A tryptophan on a strand of the target is the first thing to look for here: a broad, flat aromatic side chain with a histidine nearby and a run of strand backbone alongside. The target is a lipoprotein SmpA/OmlA domain-containing protein from Luteolibacter pohnpeiensis, and the binder is a nanobody. Structures and outcomes alike are computed; nobody has measured the binding.

Target sequence: MKNQSPTTPKDAASEVQPAVPKLTEAQRADIKLMWETVQMQGGSKRKASSDRAQEAAHRVFSSISLTGLTRVQVISLLGDPEKASDSLYNFPFYPAPKGELVYRFDTGSYGWQFNISFDQRGRVIKVKSLGIE
Starting binder sequence: QVQLQESGGGLVQAGGSLRLSCAASGRIGSIYSMGWYRQAPGKERELVATIYSRGSTYYADSVRGRFTIARDNAKNTVYLQMNSLNPEDTAVYYCNANVRNRDDNTLYQYWGQGTQVTVSS

This is the structural model for those sequences.
Amino acid sequence: MKNQSPTTPKDAASEVQPAVPKLTEAQRADIKLMWETVQMQGGSKRKASSDRAQEAAHRVFSSISLTGLTRVQVISLLGDPEKASDSLYNFPFYPAPKGELVYRFDTGSYGWQFNISFDQRGRVIKVKSLGIE
Amino acid sequence: QVQLQESGGGLVQAGGSLRLSCAASGRIGSIYSMGWYRQAPGKERELVATIYSRGSTYYADSVRGRFTIARDNAKNTVYLQMNSLNPEDTAVYYCNANVRNRDDNTLYQYWGQGTQVTVSS
């Protein structure tokens, strides 16, 4: 556990039952803010994440544990990236494995992408964070 | 491959100040953010402050205006100046760094061992 959170006992002691985490007001504000977009230069109809939106996304994915949640629970908590038509720049830039849920917060020149993998029971097992440049 | 070394914790009276330091060493690569979390007994760890590579900062509402985060890029060190401390600030404070691996562009999160801050009334 070197360099990992030293105090992450599973809540409810030994239960692995997926419960949607209770969010603080700050976390709820960051989830709302991470969808903020700005118009891209050059007349493109695509929109890009603002600087503060991609920073908010980083805080969301760093502070909120998604482990054990179903895909539906993740979408209910964070929003559906495939239906966020004006709030995310969603490109097929990356070879995401089938079945992953991908949140992308791209300013047009940098940003973050979060790839969420699910186990055989449809529960989150891994969140991979990638820089966009 | 990245080590974080915290210092500056201790015991202080309410109304006092402390300055925490966290130095990053090892295969540092491209640091995206450095910051501080804290955890009091029986509570969940909470984000206190973060500074991003572009210089922007974030503070939890409970510390805004009292705490200041700053970075010395030459030393890969982040500081947390904590003023007007009160007993509710008592916690173990953990340094956190998010570092991009240039080989595969994956963001890796690193943590320090923590430093105790105790604020007496």

Residues are numbered sequentially along each chain, not by an antibody scheme. The tryptophan is W112 of the target, and the histidine is H58. In the starting design, the binder's Y32 (CDR1) packs on both and hydrogen-bonds to Q54 and W112. Y52 and Y58 (CDR2) and L47 (framework) gather around R59, while S56 (CDR2) hydrogen-bonds to E55. From CDR3, R100 forms a salt bridge with E133, and N105 and L107 pair backbone to backbone with the target strand at G131 and S129.

Each mutant below is built on the best design so far and compared with it.

**Mutant 1: N98H + Q109N**

Q: What do N98H and Q109N, both in the binder's CDR3, do to the starting design?

A: The mutant is computed to be far less favorable, so the starting design stays the best. N98 packs on the target's H58, while Q109 only grazes S62. The model finds no reliable placement for the mutant, so its new contacts are unknown. One possible reason is that histidine, like H58, can carry a positive charge, and the two may repel.

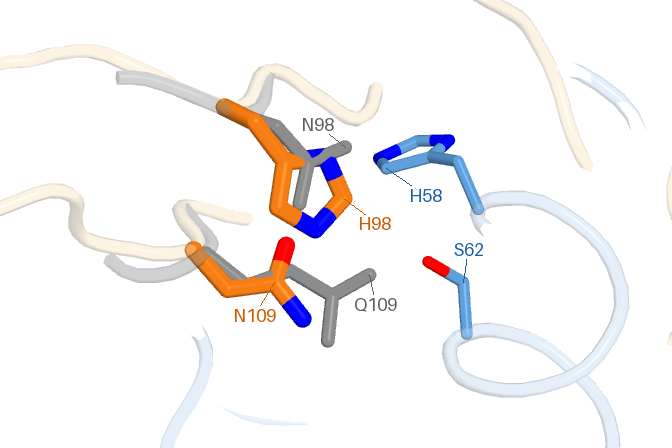
Close-up of N98H + Q109N, with the old side chains gray, the new ones orange, and the target's H58 and S62 blue. Each close-up shows one of several predicted models, with close polar atoms joined by dashes; only those that persist from model to model count as bonds in the text.

**Mutant 2: R54L + N105S**

Q: What follows from R54L in CDR2 together with N105S in CDR3?

A: It comes out far behind in the prediction, and the starting design is kept. R54 makes only marginal contact with the target's Y110. N105 does more: it pairs backbone to backbone with G131, and its side chain also hydrogen-bonds to G131's backbone. The mutant's pose is too uncertain to read. Serine is shorter than asparagine and may not reach G131 as well, though R54L could share the blame.

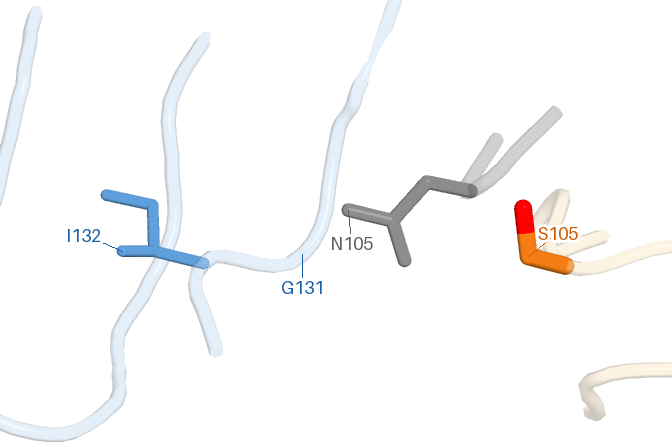
Close-up of N105S in the earlier design's pose, with the target's G131 and I132.

**Mutant 3: Y58S + R100N**

Q: How does the design fare with Y58S in CDR2 and R100N in CDR3?

A: Predicted binding is far weaker, and the starting design remains the best so far. Y58 lays its ring on the target's R59, and R100 holds a salt bridge with E133. Serine has no ring and asparagine has no charge. The loss of a positive charge facing E133 is a likely reason, but the two mutations are not separated, and no dependable pose shows what replaces the old contacts.

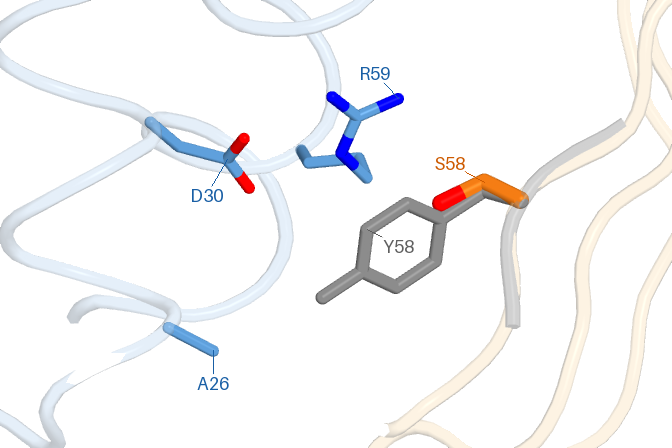
Close-up of Y58S in the earlier design's pose, with the target's A26, D30 and R59.

**Mutant 4: Y32F + N98E**

Q: What do Y32F in CDR1 and N98E in CDR3 do together?

A: The mutant is superior by the score, and by a large margin; it becomes the best design so far. Y32 gives up its hydrogen bonds to Q54 and W112, and F32 packs instead on the target's Y110, W112, G131 and E133. E98 still packs on H58 and now hydrogen-bonds to it. A glutamate's negative charge plausibly suits a histidine better than asparagine does.

The whole pose shifts. S30 gains a hydrogen bond to E133, S53 gains one to the target's Y110, and Y52 packs on W112. Y52 loses its hydrogen bond to R59, and N105 loses its side-chain bond to G131. The gain belongs to the pair, not to either mutation alone.

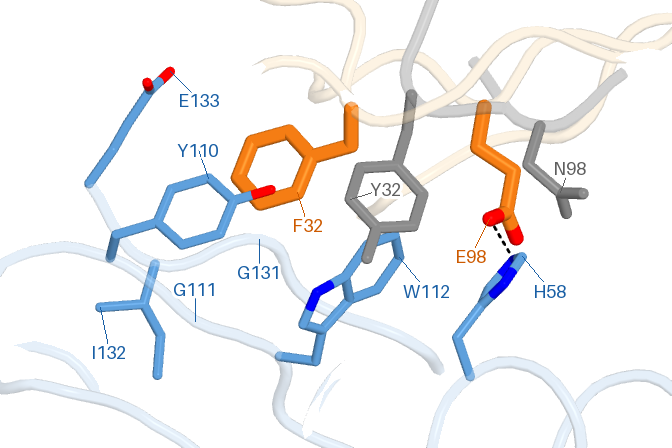
Close-up of Y32F + N98E, with the target's H58, Y110, G111, W112, G131, I132 and E133.

**Mutant 5: F32A + Y52E**

Q: What happens with F32A in CDR1 and Y52E in CDR2?

A: This is computed to be strongly unfavorable, and F32 and Y52 both stay. F32 packs around W112, while Y52 packs on E55, H58 and W112 and hydrogen-bonds to H58. The model cannot settle how the mutant would sit. Glutamate at 52 would bring a negative charge close to the target's E55, a plausible source of repulsion, but alanine also strips away the ring at 32.

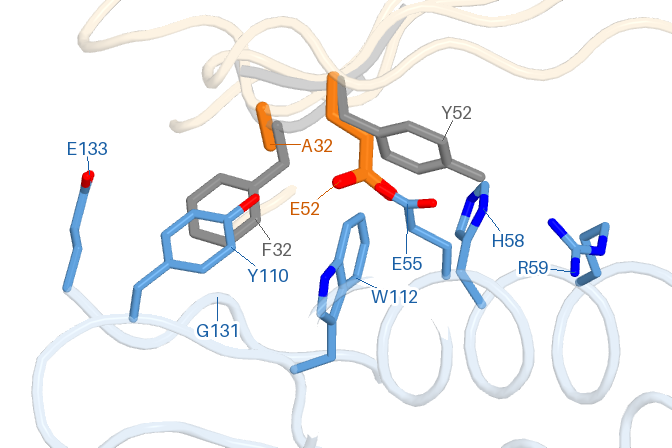
Close-up of F32A + Y52E in the earlier design's pose, with the target's E55, H58, R59, Y110, W112, G131 and E133.

**Mutant 6: F32L + E98I**

Q: What is the effect of F32L in CDR1 with E98I in CDR3?

A: The mutant is inferior by the score, again by a wide margin, so F32 and E98 are retained. E98 packs on H58 and hydrogen-bonds to it; F32 covers W112 and its neighbors. Isoleucine's side chain cannot hydrogen-bond to H58, which may be part of the cost. Leucine at 32 is greasy but not aromatic, and its share is unresolved because the predicted pose is unreliable.

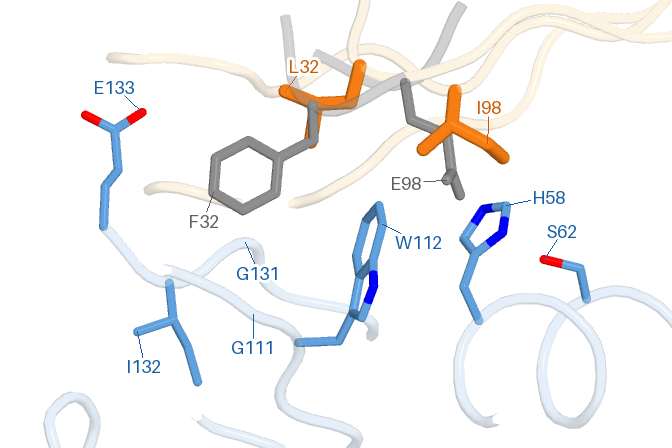
Close-up of F32L + E98I, with the target's H58, S62, G111, W112, G131, I132 and E133.

**Mutant 7: R100G + L107S**

Q: How do R100G and L107S, both in CDR3, change the design?

A: Predicted binding is much weaker, and the best design so far is unchanged. R100 bridges to E133 and its side chain hydrogen-bonds to G131's backbone. L107 packs on W112, S129, L130 and G131 and pairs with S129 through the backbone. Glycine cannot offer the positive charge that E133 meets in R100, a likely reason for at least part of the drop. What L107S contributes cannot be told, as no trustworthy pose emerges.

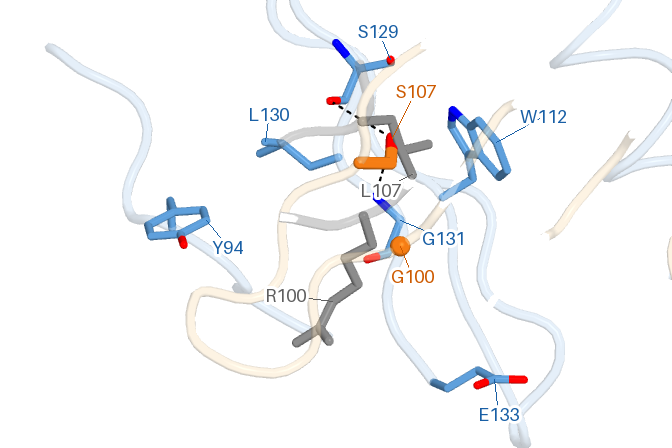
Close-up of R100G + L107S, with the target's Y94, W112, S129, L130, G131 and E133.

**Mutant 8: S30A + F32I**

Q: What do S30A and F32I, both in CDR1, do?

A: They come out far behind in the prediction, and neither is carried forward. S30 hydrogen-bonds to E133, which alanine's side chain cannot do. F32 packs on Y110, W112, G131 and E133 of the target. Isoleucine is hydrophobic but has no aromatic ring to set against W112, a plausible reason for the loss. The mutant's own contacts remain unclear.

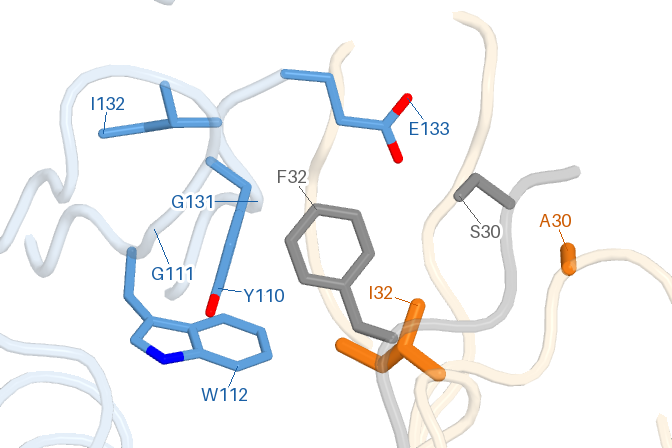
Close-up of S30A + F32I, with the target's Y110, G111, W112, G131, I132 and E133.

**Mutant 9: S30P + F32L**

Q: And S30P with F32L, again in CDR1?

A: By the score this is far inferior, so S30 and F32 remain. The old contacts are the same as in the previous mutant: S30 to E133, and F32 around W112. Leucine at 32 has now fared badly beside two different partners, which hints that its lack of a ring matters. It is only a hint, since S30P changes too and the model gives no firm placement.

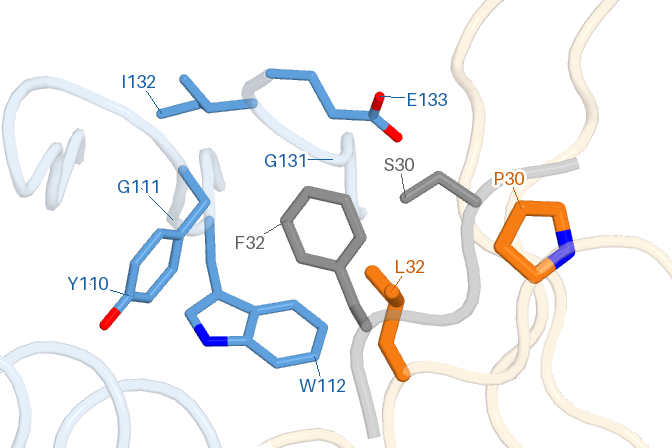
Close-up of S30P + F32L, with the target's Y110, G111, W112, G131, I132 and E133.

**Mutant 10: N105R + Y110V**

Q: What comes of N105R and Y110V, both in the binder's CDR3?

A: The mutant is computed to be far less favorable, and it is set aside. This time the contacts can be read. R105 keeps what N105 had: packing on the target's Y94 and backbone pairing with G131. The binder's own Y110 had no steady contact with the target, and V110 has none either. Elsewhere, T106 gains packing on L130, while S30 loses its hydrogen bond to E133 and R100 loses its bond to G131's backbone and its packing on E133. These changes do not clearly explain so large a drop.

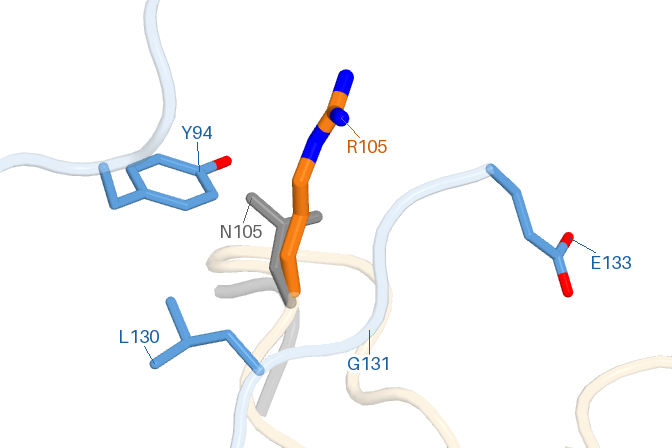
Close-up of N105R, with the target's Y94, L130, G131 and E133.

**Mutant 11: F32Y + Q109A**

Q: What if F32Y in CDR1 is joined by Q109A in CDR3?

A: Predicted binding is far weaker, and F32 and Q109 stay in place. F32 packs on Y110, W112, G131 and E133; Q109 merely brushes S62. Tyrosine keeps the ring but adds a polar hydroxyl, which may not suit the pose adopted since Y32F + N98E. That stays tentative, because Q109A came along and the new arrangement is not confidently modelled.

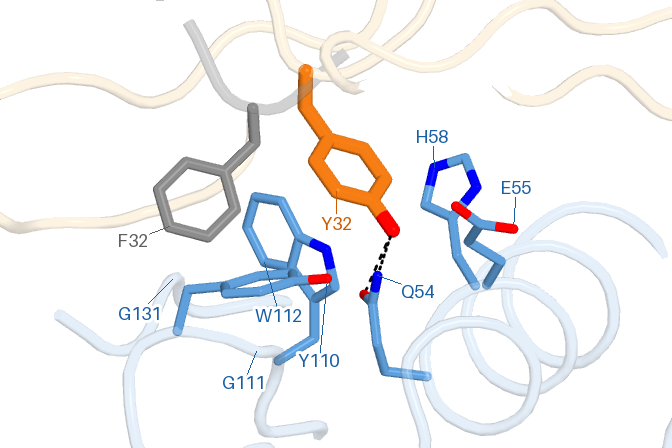
Close-up of F32Y, with the target's Q54, E55, H58, Y110, G111, W112 and G131.

**Mutant 12: R54Y + L107V**

Q: How does the design respond to R54Y in CDR2 and L107V in CDR3?

A: It responds badly: the mutant falls far behind in the prediction, and the best design so far holds. R54 now forms a salt bridge with the target's D51 and packs on Y110. L107 packs along W112, S129, L130 and G131. Tyrosine cannot replace arginine's positive charge near D51, which may account for some of the loss. The part played by valine is unknown, and so are the new contacts.

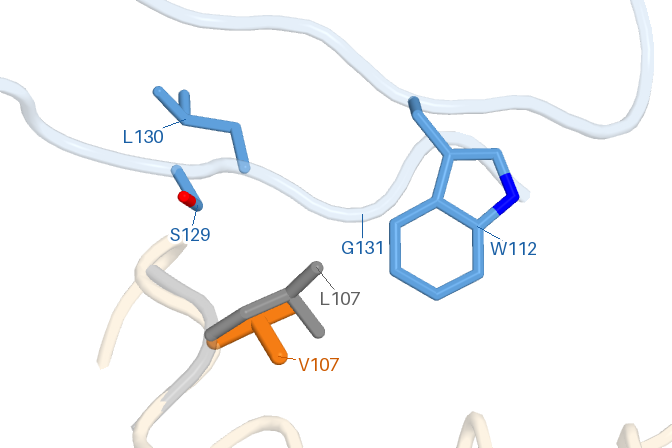
Close-up of L107V in the earlier design's pose, with the target's W112, S129, L130 and G131.

**Mutant 13: S33K + T106Y**

Q: What do S33K in CDR1 and T106Y in CDR3 bring?

A: They are computed to be highly unfavorable, so S33 and T106 are kept. S33 lies close to H58 and W112 with little real contact. T106 hydrogen-bonds to K128 and packs on it. Both replacements are much larger than the originals, so crowding is a reasonable suspicion, but without a dependable pose it cannot be checked or pinned on one position.

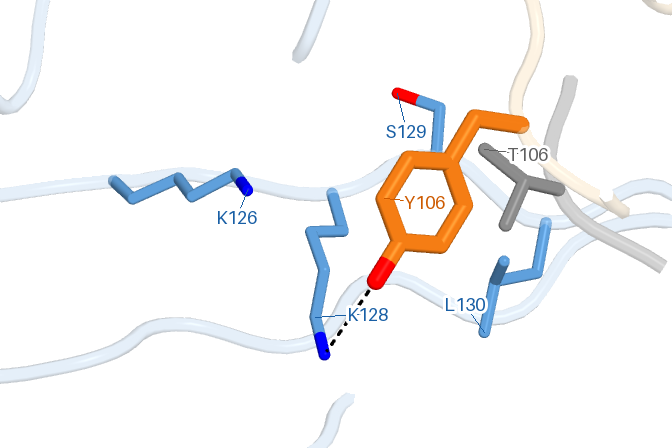
Close-up of T106Y, with the target's K126, K128, S129 and L130.

**Mutant 14: R100Y + L107Q**

Q: What is the result of R100Y and L107Q, both in CDR3?

A: The result is much inferior by the score, and the best design so far carries on. R100 bridges to E133 and also contacts G131; L107 packs on the strand and on W112. Tyrosine is large and can hydrogen-bond, but it lacks the positive charge that pairs with E133, a likely part of the problem. Whether glutamine at 107 adds to it is not shown, as the mutant's pose is poorly defined.

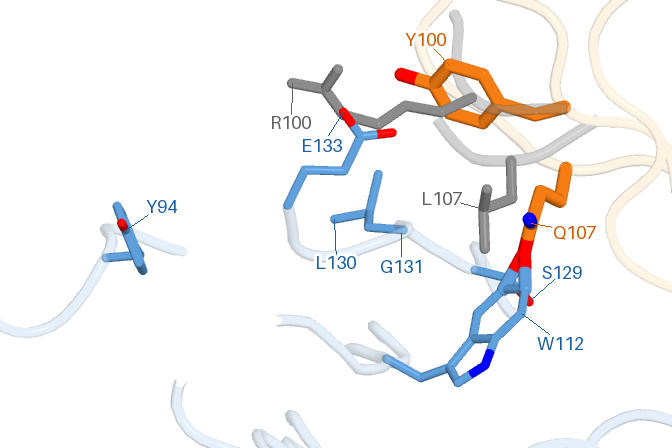
Close-up of R100Y + L107Q, with the target's Y94, W112, S129, L130, G131 and E133.

**Mutant 15: L107G + Q109H**

Q: What do L107G and Q109H, both in CDR3, do?

A: The mutant comes out plainly ahead in the prediction and becomes the best design so far. G107 loses all of leucine's packing on W112, S129, L130 and G131. It keeps the backbone pairing with S129, and its backbone makes a further hydrogen bond to that residue. Q109 had hardly met S62; H109 hydrogen-bonds to it, a polar match that may help.

The pose shifts again. F32 packs on H58 but leaves Y110 and G131, Y52 regains its hydrogen bond to R59, R54 packs on D51, and S30 loses its bond to E133. Which mutation earns the gain is not resolved.

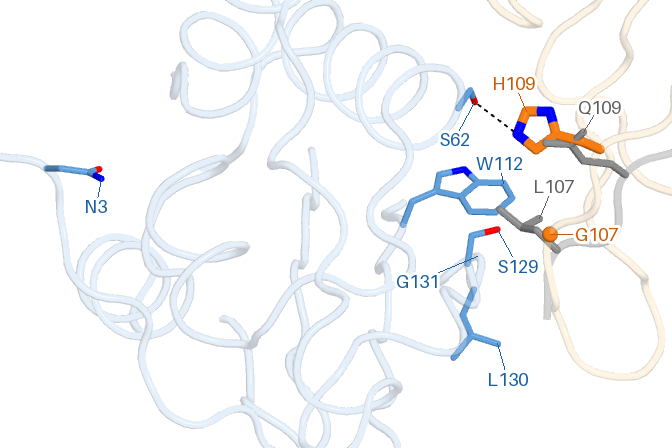
Close-up of L107G + Q109H, with the target's N3, S62, W112, S129, L130 and G131.

**Mutant 16: Y52I + R100P**

Q: What happens with Y52I in CDR2 and R100P in CDR3?

A: Predicted binding is far weaker, and both original residues stay. Y52 packs on E55 and hydrogen-bonds to R59; R100 packs on W112 and bridges to E133. Proline has no charge to offer E133, which probably hurts. Isoleucine also lacks the hydroxyl and ring of tyrosine, so the loss cannot be assigned to one position, and the model offers no clear new pose.

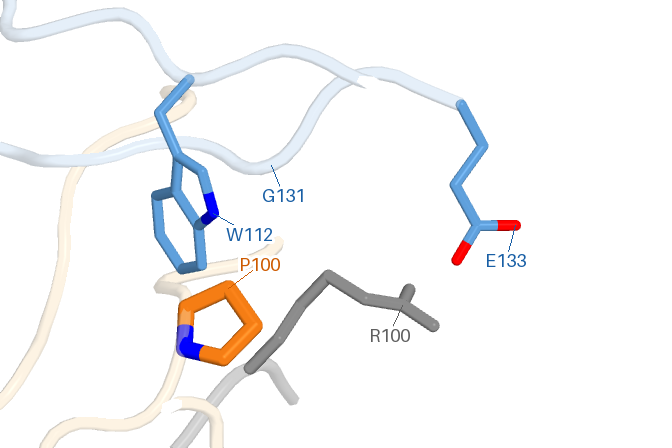
Close-up of R100P in the earlier design's pose, with the target's W112, G131 and E133.

**Mutant 17: Y58K + T106S**

Q: How does Y58K in CDR2 with T106S in CDR3 turn out?

A: It is computed to be far less favorable, leaving the best design so far as it was. Y58 packs its ring on the target's R59, and T106 packs on K128. Lysine would put a positive charge beside the positive R59, so repulsion is a plausible reason. Serine is a smaller change, though its effect is not isolated, and the resulting contacts cannot be read.

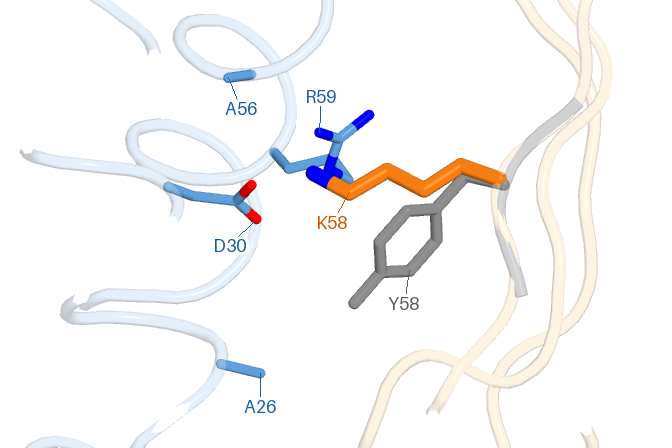
Close-up of Y58K in the earlier design's pose, with the target's A26, D30, A56 and R59.

**Mutant 18: R100A + G107D**

Q: What do R100A and G107D, both in CDR3, do to the design?

A: The mutant is far inferior by the score, and it is not adopted. R100 packs on W112 and bridges to E133, while G107 bonds to S129 through its backbone. Alanine cannot form the salt bridge, a likely contributor. Aspartate also brings a side chain and a negative charge to 107, with consequences the uncertain pose leaves open.

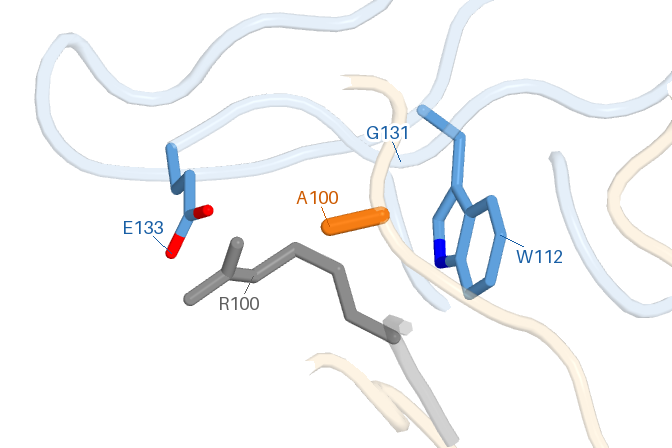
Close-up of R100A, with the target's W112, G131 and E133.

**The overall best**

The best design overall is the one reached with L107G + Q109H. It differs from the start by Y32F, N98E, L107G and Q109H, and its predicted binding is far stronger than the starting design's.

Final binder sequence: QVQLQESGGGLVQAGGSLRLSCAASGRIGSIFSMGWYRQAPGKERELVATIYSRGSTYYADSVRGRFTIARDNAKNTVYLQMNSLNPEDTAVYYCNAEVRNRDDNTGYHYWGQGTQVTVSS

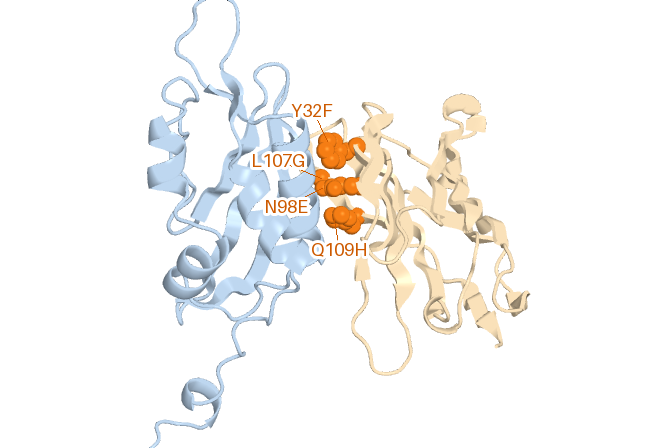
The whole final complex, with the target pale blue, the binder pale orange, and the side chains that differ from the start shown as orange spheres.

**What this target wants from a binder**

The predictions favor an aromatic, nonpolar side chain at 32, against W112 and H58. Phenylalanine serves there; alanine, leucine, isoleucine and tyrosine all did worse, though always with a second mutation. At 98, they favor glutamate, which hydrogen-bonds to H58; histidine and isoleucine appeared only in losing pairs.

Position 100 calls for arginine's positive charge facing E133. Asparagine, glycine, tyrosine, proline and alanine each came with a large predicted loss, never tested alone. Arginine at 54 likewise suits the acidic D51 and E55. Tyrosines at 52 and 58 suit the patch around E55 and R59, where an added acid or base risks meeting its own charge.

Along the strand, backbone pairing at 105 and 107 matters more visibly than side-chain bulk at 107. Glycine there is in the best design, while serine, valine, glutamine and aspartate were in mutants that lost. Asparagine at 105 and threonine at 106 are best left alone on this evidence, and histidine at 109 offers S62 a polar partner.

What to avoid, then, is removing the charge at 100, losing the ring at 32, or placing like charges together. Since every mutant carried two mutations, these remain leanings to test one at a time.